The target was a cytoplasmic protein from Stappiaceae, or possibly one domain of it.

Target sequence: MNPDAVVAAHKLSTRQRQRYQNDTQVGCFYCEAVFLAKEIEEWCNEIGEREVTAMCPRCGIDSVISIQEVAELGVSGEEFPKLLKAMSRRWFRQ

Starting antibody Fv, with VH and VL each numbered sequentially: VH: EVKLEESGGGLVQPGGSMKLSCAASGFELSEYLMDWVRQSPEKGLEWVAEIFIKARSYATNYAESVKGRFTISRDDSRSVVYLQMNNLKPEDTGIYYCTGKSNKYWGQGTTLTVSS VL: DIVLTQSPASLAVSLGQRATISCRASESLFLRGINKLNWFQQKAGQPPKFLIYAASNLQSGVPARFSGSGSGTDFSLIIHPVEEDDTAVYFCQQRANQSRTFGGGTKLEIK

Folding the sequences together gives this model.
């Protein structure tokens, strides 16, 4: 997995609320679960903004990214699980 | 309604073994990261272990105090999480809670007493 | 490990007044714009109940008289006005690293 995509995708894991629609396909790079954005029940605050950052509905960590947004980084839908795994290693296992 | 029900606690001598079970209902266990938290008067609440879902190859993490002695596992087809505890020590005494969704789901706990 | 120190160890507050419970972390819990600090309530004979995530976000179903504040290393749980049902031990928990440490707890009694 391209290391530049791992770092760039990490920036997409905040302030997602206005960018997501109910049918947006998303995944968590902590637990590696994949689901639809409508399953997100909790949105945490960021400095200067209320309820903007998604919390994973399966593990509760603020580590959610979308397939559609990482496609702009050159990551296909079939590669998405690999990206989640690479991000999990980079940001949590170290 | 989400329910987590622990069982398998009891009295055990130091150096002994015990296996705890956590029966889950009201949600699809296979979709969730699950963990164990224990509580004692001396140490308070302590996170013990977690187990990931199939997508992450059922990976596990352990608190340093239990590494090498405890093994967390899951059987998603039976909706159960397990905690195998070996080489038990008096400091392992406490109430053991099965928890999920980053400690938002909790069982009622099962008590383990490690004493001679 | 990140050590969480709660104060006071116990307090008694008159019905209808304000209770303030402090949690101090040995290092910053602020990561990527989010304070990784949770609060739990535990009533006698029950498991802990989740109250607040990310320092200030109320869990669904938690009454608005509970609030959380603070950033970095210093955090507070505020209950105003206190009700008799609030008699419990309150714990903070950090999620900034894998050790997931809890505070030692603060016992709240209503006078």
């Amino acid at each position: 997995m391209n290391p530049d995509a791992v770092v760039a995708a990490h920036k997409l894991s905040t302030r997602q609320r206005q960018r997501y629609q109910n049918d947006t396909q998303v995944g968590c790079f902590y637990c590696e679960a994949v689901f639809l954005a409508k399953e997100i029940e909790e949105w945490c605050n960021e400095i200067g903004e209320r309820e903007v950052t998604a919390m994973c509905p399966r593990c509760g960590i603020d580590s959610v990214i979308s397939i559609q947004e990482v496609a702009e980084l050159g990551v296909s839908g079939e590669e998405f699980p690999k990206l989640l795994k690479a991000m999990s290693r980079r940001w949590f296992r170290q | 309604e989400v329910k987590l029900e622990e069982s398998g606690g009891g009295l055990v001598q130091p150096g002994g073994s015990m296996k705890l079970s956590c029966a889950a209902s009201g949600f699809e266990l296979s979709e969730y990261l699950m963990d164990w938290v224990r509580q004692s008067p001396e140490k308070g609440l302590e996170w013990v272990a977690e187990i990931f879902i199939k997508a992450r190859s059922y990976a596990t993490n352990y608190a340093e105090s239990v590494k090498g002695r405890f093994t967390i596992s899951r059987d998603d087809s039976r909706s159960v999480v397990y905690l195998q505890m070996n080489n038990l020590k008096p400091e392992d005494t406490g109430i053991y809670y099965c928890t999920g969704k980053s400690n938002k789901y909790w069982g009622q706990g099962t008590t383990l007493t490690v004493s001679s | 490990d990140i050590v969480l120190t709660q104060s006071p160890a116990s307090l008694a507050v008159s019905l209808g007044q304000r209770a303030t419970i402090s949690c101090r972390a040995s290092e910053s819990l602020f990561l990527r714009g989010i304070n990784k600090l949770n609060w739990f309530q535990q009533k006698a004979g029950q498991p802990p109940k989740f109250l607040i995530y990310a320092a200030s976000n109320l869990q669904s179903g938690v009454p608005a008289r509970f609030s959380g504040s603070g950033s970095g290393t210093d955090f507070s749980l505020i209950i105003h006005p206190v009700e008799e049902d609030d008699t419990a031990v309150y714990f903070c928990q950090q999620r900034a690293n894998q050790s997931r440490t809890f505070g030692g707890g603060t016992k709240l009694e209503i006078k």

Every structure and effect described here was computed, and none was confirmed by experiment.

The first candidate combined VH F52I, I53L and R56F, which were predicted to weaken the interaction relative to the starting design, the initial template. VH Arg56 in CDR-H2 had made a salt bridge with target Glu32 and hydrogen bonds to target Ser88 and the Tyr30 backbone. Phenylalanine, unable to form these bonds, merely rested against that glutamate. VH Ile52 lost contact with target Tyr30, while VH Leu53 still met target Ala33.

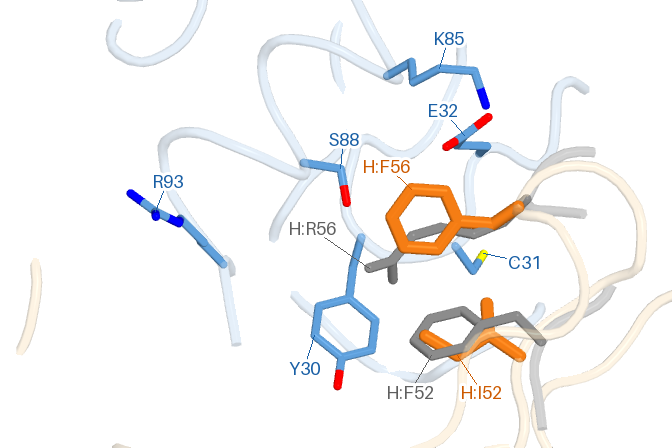
VH R56F and F52I near target Tyr30, Cys31 and Glu32, with old side chains gray, new ones orange and target residues blue. Throughout, dashed lines are the polar contacts of just the one model drawn; the text counts only contacts that most of the models share.

Bearing VH R56P with VL R32N and N57F, the binder was predicted to bind far less strongly. The complex could not be modelled reliably, so the new contacts were unknown. Besides the bonds of VH Arg56, the replacements removed the side chains linking VL Arg32 to target His10, Ser13 and Asp62, and VL Asn57 to target Asn45.

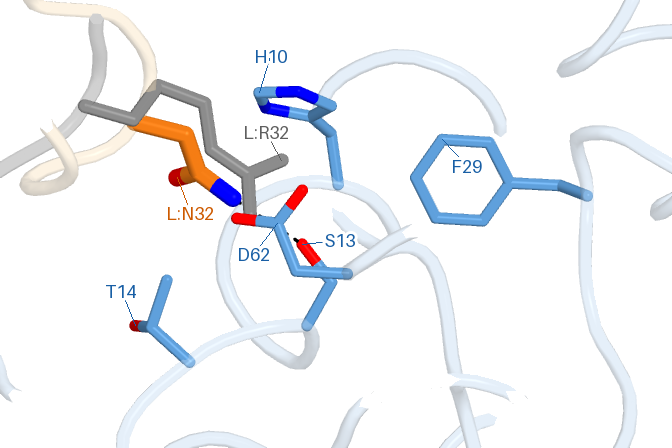
VL R32N with target His10, Ser13 and Asp62.

In the candidate with VH F52L and VL N57R, the modelled interaction was greatly weakened. VL Arg57 in CDR-L2 found a salt bridge with target Glu51, but gave up the asparagine's hydrogen bonds to target Asn45. VH Leu52 touched target Cys31 and no longer Tyr30. The new charge pair apparently could not make up for these losses.

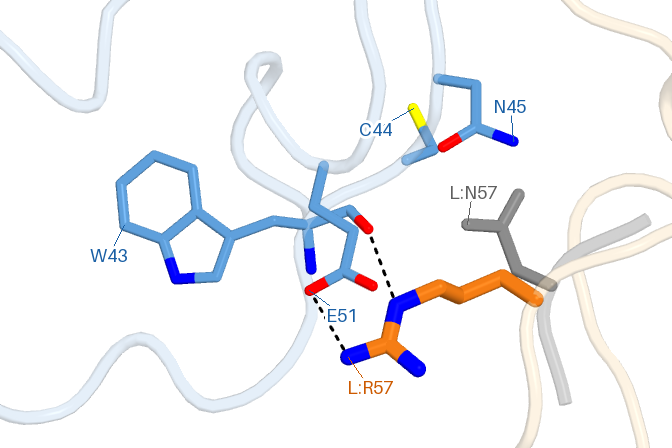
VL N57R with target Cys44, Asn45 and Glu51.

Computed against the template, VH F52H with VL I34V came out strongly negative for binding. No dependable arrangement of the complex emerged. One replacement put a more polar ring where VH Phe52 had met target Tyr30 and Cys31, and the other shortened a CDR-L1 side chain lying against target Cys44, Glu46, Thr53 and Asp62. Their effects could not be separated.

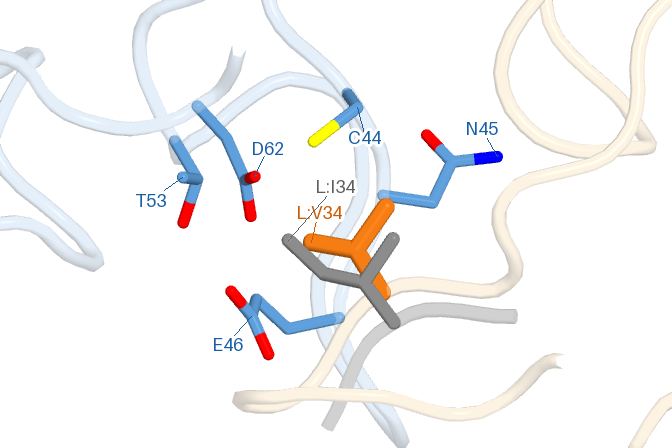
VL I34V with target Cys44, Glu46, Thr53 and Asp62.

Together, VH Y32N, L33Y and R56Y were predicted to weaken the interaction severely, and the binder's placement was again uncertain. In the template's CDR-H1, VH Tyr32 lay against target Arg58, and VH Leu33 against target Tyr30 and Cys59. Resizing both while removing the positive charge opposite target Glu32 may have disrupted the fit.

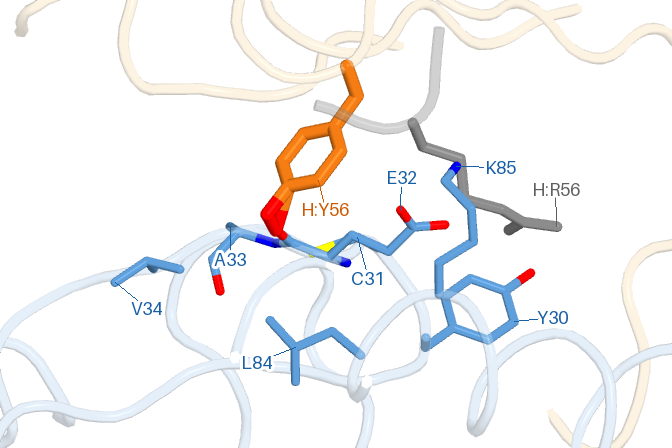
VH R56Y with target Tyr30, Cys31 and Glu32.

With VH S102E and VL G33Y, the binder was expected to hold the target much less tightly. VH Ser102 in CDR-H3 had touched target Gly60, and the glutamate spread across target Cys59, Gly60 and Ile61 without finding a charge partner. Confining a carboxylate there could be costly. VL Tyr33, like the glycine before it, only grazed target Glu46 and Ile47.

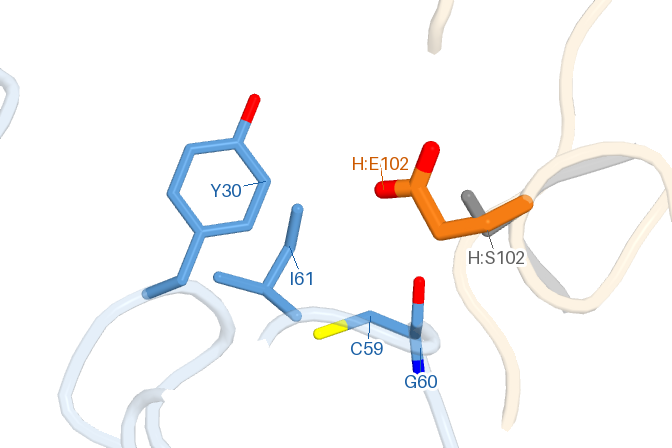
VH S102E with target Cys59, Gly60 and Ile61.

In the candidate carrying VH L33Y and VL F30H, predicted binding was weakened. VH Tyr33 kept the leucine's contact with target Cys59 but lost target Tyr30, whose hydrogen bond to VH Glu50 also disappeared. The larger ring may have disturbed that site. VL His30 did not sustain the phenylalanine's nonpolar contact with target Ile47.

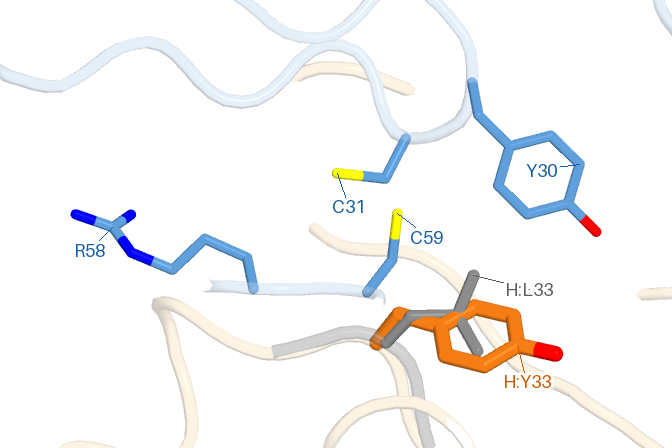
VH L33Y with target Tyr30, Arg58 and Cys59.

For VH Y32H with A55S, the computed outcome was essentially flat, and the template was retained. VH His32 stayed against target Arg58 and added a hydrogen bond to the target's Pro57 backbone. VH Ser55 stayed against target Glu32 and bonded to the backbone of target Cys31 and Ala33. These bonds may only have repaid the cost of displacing water.

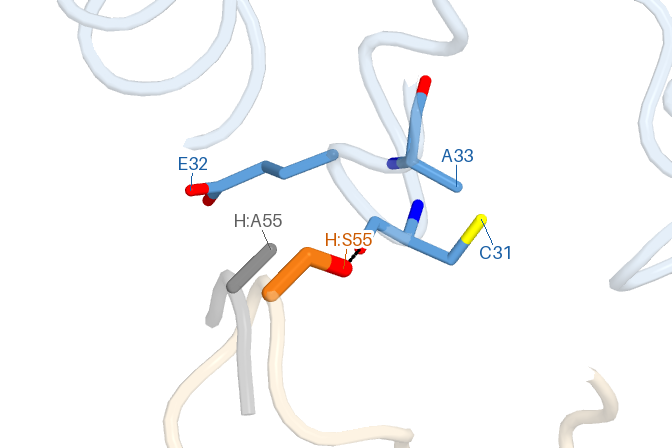
VH A55S with target Cys31, Glu32 and Ala33.

The combination of VH R56K with VL K36E and Q59R was predicted to strengthen the interaction, and it became the template. VH Lys56 preserved the arginine's bonds to target Tyr30, Glu32 and Ser88 while escaping the nearby like charge of target Arg93. VL Arg59 exchanged a hydrogen bond to target Glu42 for a salt bridge. These changes plausibly outweighed VL Glu36, which replaced a salt bridge to target Asp62 with an apparent repulsion, though none was tested alone.

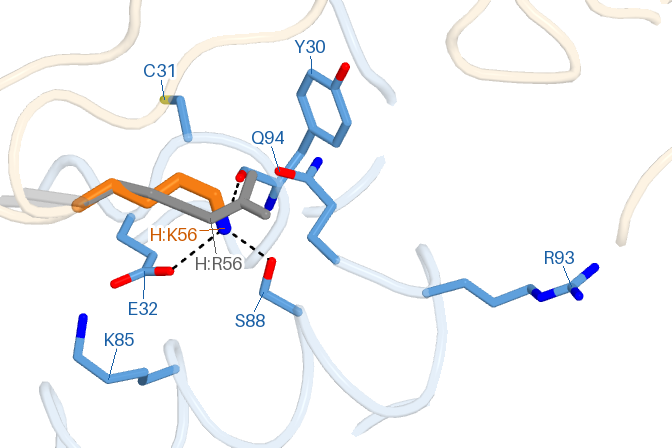
VH R56K with target Tyr30, Glu32, Ser88 and Arg93.

Bearing VH S102G alone, the binder was predicted to bind more strongly, and the replacement was carried forward. In this template the serine only brushed target Cys59 and Gly60, and glycine did much the same, so contacts did not explain the gain. Dropping the side chain may have let CDR-H3 settle more comfortably against this target loop.

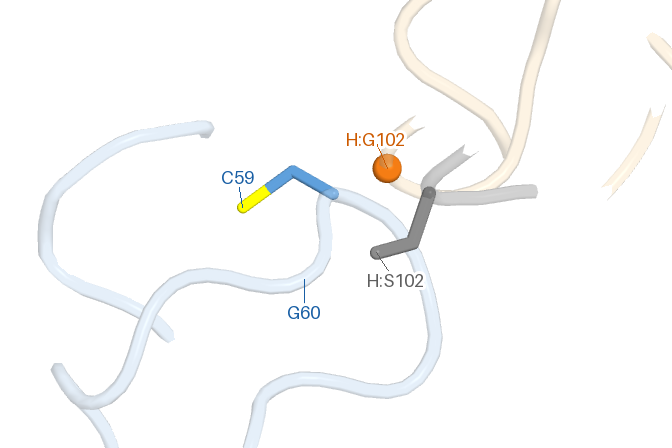
VH S102G with target Cys59 and Gly60.

In the candidate with VL F30L and I34V, the modelled interaction was strengthened, making this the new template. VL Leu30 nestled against target Ile47, which the phenylalanine had by then only skimmed. VL Val34 kept target Cys44 and Glu46 but released Asp62. VL Gly33 gained a backbone hydrogen bond with target Ile47, and VL Arg32 bonded to target Ser13, suggesting that the smaller side chains seated CDR-L1 better. Since I34V had earlier accompanied VH F52H, suspicion for that loss shifted toward the histidine.

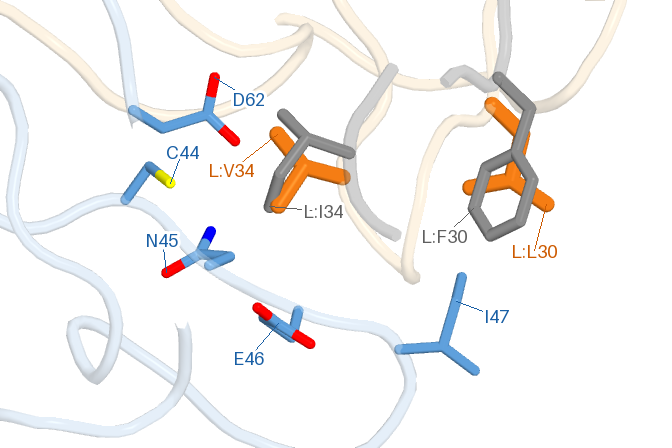
VL I34V and F30L with target Cys44, Glu46, Ile47 and Asp62.

Computed against this template, VH G102Y with VL G33V and R59K was sharply negative for binding. VH Tyr102 pressed against target Cys59 and Gly60 and bonded to target Glu42, but VH Lys104 lost its salt bridge to that glutamate and VH Lys101 left target Pro57, as if bulk had displaced CDR-H3. VL Val33 touched target Thr14 and Glu46 but lost the backbone bond to Ile47. VL Lys59 maintained the salt bridge with target Glu42.

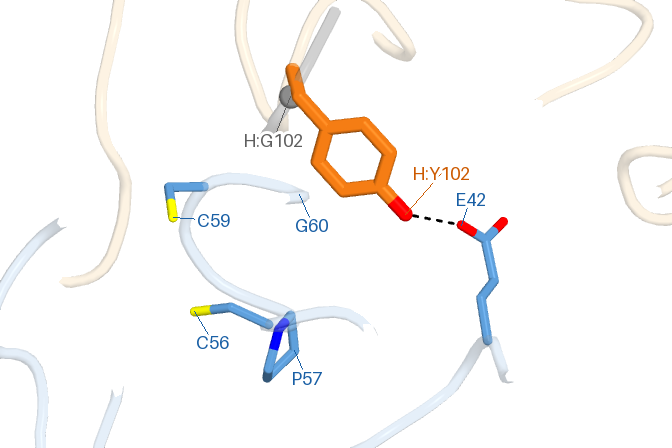
VH G102Y with target Glu42, Pro57, Cys59 and Gly60.

VH E31K with VL V34I and Q98I was predicted to leave the interaction about as it was, and the template stood. VL Ile34 reached target Thr53 and Asp62 again, VL Ile98 leaned on target Gln94, and VH Lys31 put a positive charge beside target Arg58. Added packing may have offset repulsion, or each replacement may have mattered little.

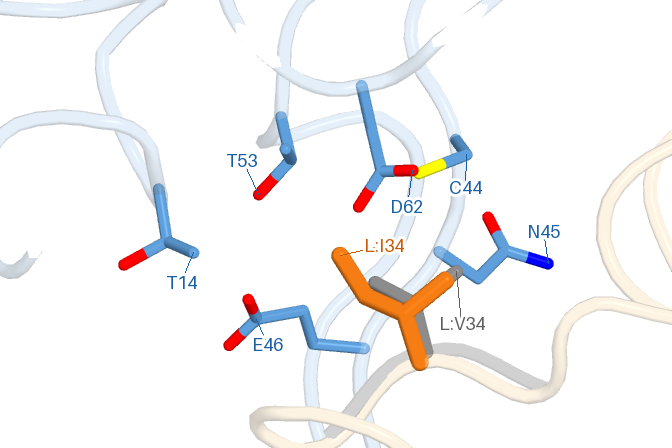
VL V34I with target Cys44, Glu46, Thr53 and Asp62.

With VL G33Y alone, the binder was expected to bind with roughly unchanged strength, and glycine was kept. The tyrosine traded the backbone hydrogen bond with target Ile47 for contact with target Glu46, while VL Arg32 gained a bond to the target's His10 backbone. This tolerance, albeit on a later template, pointed to VH S102E as the likelier liability in their earlier pairing.

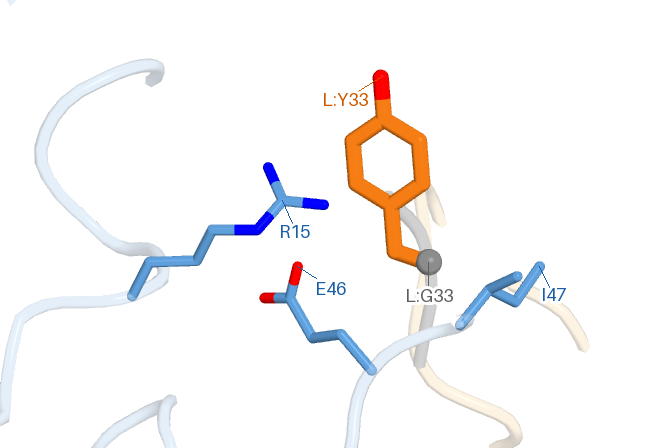
VL G33Y with target Arg15, Glu46 and Ile47.

In the candidate with VH K56P and VL R32L, predicted binding was greatly weakened. VH Pro56 made no lasting contact, forfeiting the lysine's bonds to target Tyr30, Glu32 and Ser88. VL Leu32 lay against target His10 and Thr14 but could not reproduce the arginine's bonds to target Ser13 and Asp62. Both acidic sites thus lost a positive partner, a likely cause of the drop.

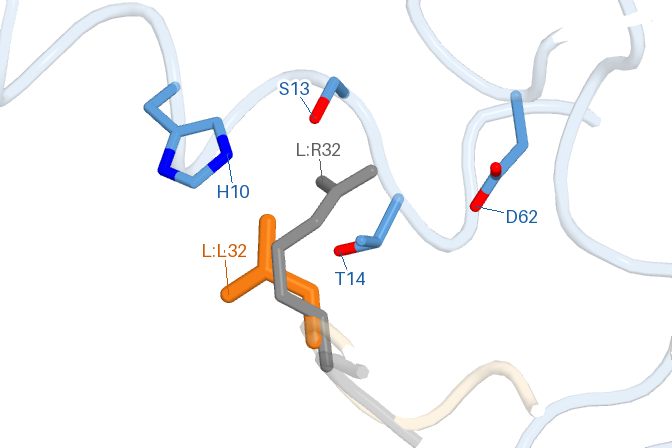
VL R32L with target His10, Ser13, Thr14 and Asp62.

The computed outcome of VH E50Y was negative for binding. Like the glutamate, the tyrosine hydrogen-bonded to target Tyr30, and it also lay against that residue. However, VH Lys56 lost its bond to the target's Tyr30 backbone, VH Asn61 lost its bond to target Gln94, and VL Leu30 left target Ile47. The ring probably fitted only by shifting its surroundings.

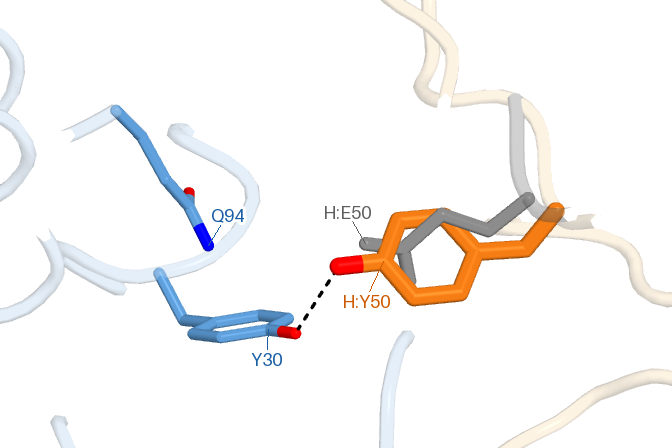
VH E50Y with target Tyr30 and Gln94.

VH E31D, Y32T and F52L together were predicted to weaken the interaction markedly. VH Asp31 formed a salt bridge with target Arg58, but VH Thr32 scarcely reached that arginine. VH Leu52 made only glancing contact with target Tyr30 and Cys31, and VH Lys56 lost its bond to the target's Tyr30 backbone. Losing the packing of both aromatic rings seemed to outweigh the added salt bridge.

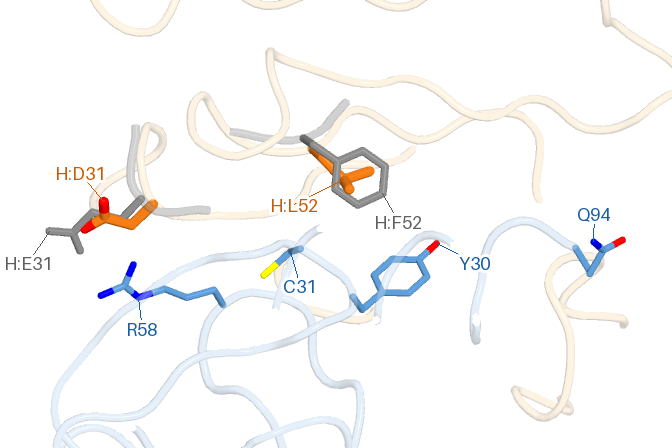
VH F52L and E31D with target Tyr30, Cys31 and Arg58.

Bearing VH L33N and K56N with VL Q98I, the binder was predicted to bind far less strongly. VH Asn56 still hydrogen-bonded to target Glu32 and the Tyr30 backbone, but lacked the salt bridge and the bond to target Ser88. VH Asn33 lost target Tyr30, although VL Ile98 now touched it. Since Q98I had appeared in a neutral candidate, the VH replacements were the likelier causes.

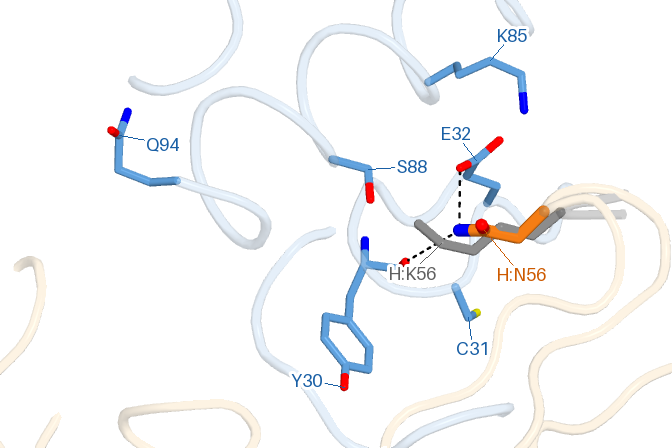
VH K56N with target Tyr30, Glu32 and Ser88.

The best design carried VH R56K and S102G with VL F30L, I34V, K36E and Q59R. It was predicted to bind far more strongly than the starting design, with a confidently modelled interface.

Final sequence: VH: EVKLEESGGGLVQPGGSMKLSCAASGFELSEYLMDWVRQSPEKGLEWVAEIFIKAKSYATNYAESVKGRFTISRDDSRSVVYLQMNNLKPEDTGIYYCTGKGNKYWGQGTTLTVSS VL: DIVLTQSPASLAVSLGQRATISCRASESLLLRGVNELNWFQQKAGQPPKFLIYAASNLRSGVPARFSGSGSGTDFSLIIHPVEEDDTAVYFCQQRANQSRTFGGGTKLEIK

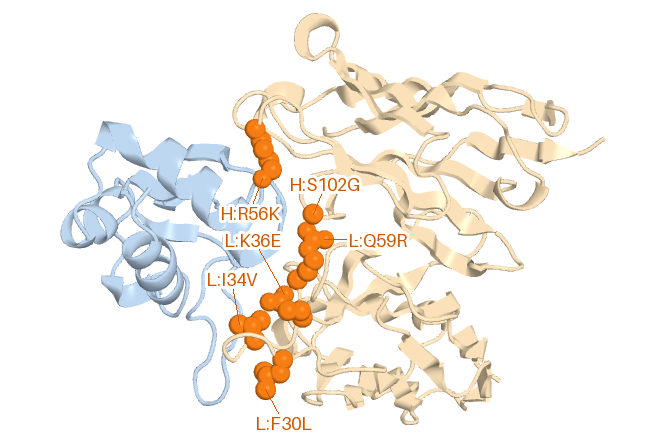
The whole final complex, with the target pale blue, the binder pale orange and side chains that differ from the start as orange spheres.

Overall, the predictions favored long, positive side chains facing the target's acidic residues: VH Lys56 at Glu32, VL Arg32 at Asp62, VH Lys101 at Glu41, and VH Lys104 and VL Arg59 at Glu42. Around target Tyr30 they favored VH Leu33 and Phe52 for packing and VH Glu50 for hydrogen bonding. Target Arg58 appeared to suit a ring at VH position 32, and target Asn45 the amide of VL Asn57. Compact residues suited the remaining loop contacts, with VH Gly102 beside target Cys59 and Gly60, and VL Leu30 and Val34 against target Ile47, Cys44 and Glu46.

The predictions argued against removing the charge at VH position 56 or VL position 32, replacing VH Phe52, or adding bulk at VH positions 33, 50 and 102, although most of this evidence came from combined replacements. New hydrogen bonds and salt bridges brought no predicted benefit when they came at the expense of the packing around target Tyr30.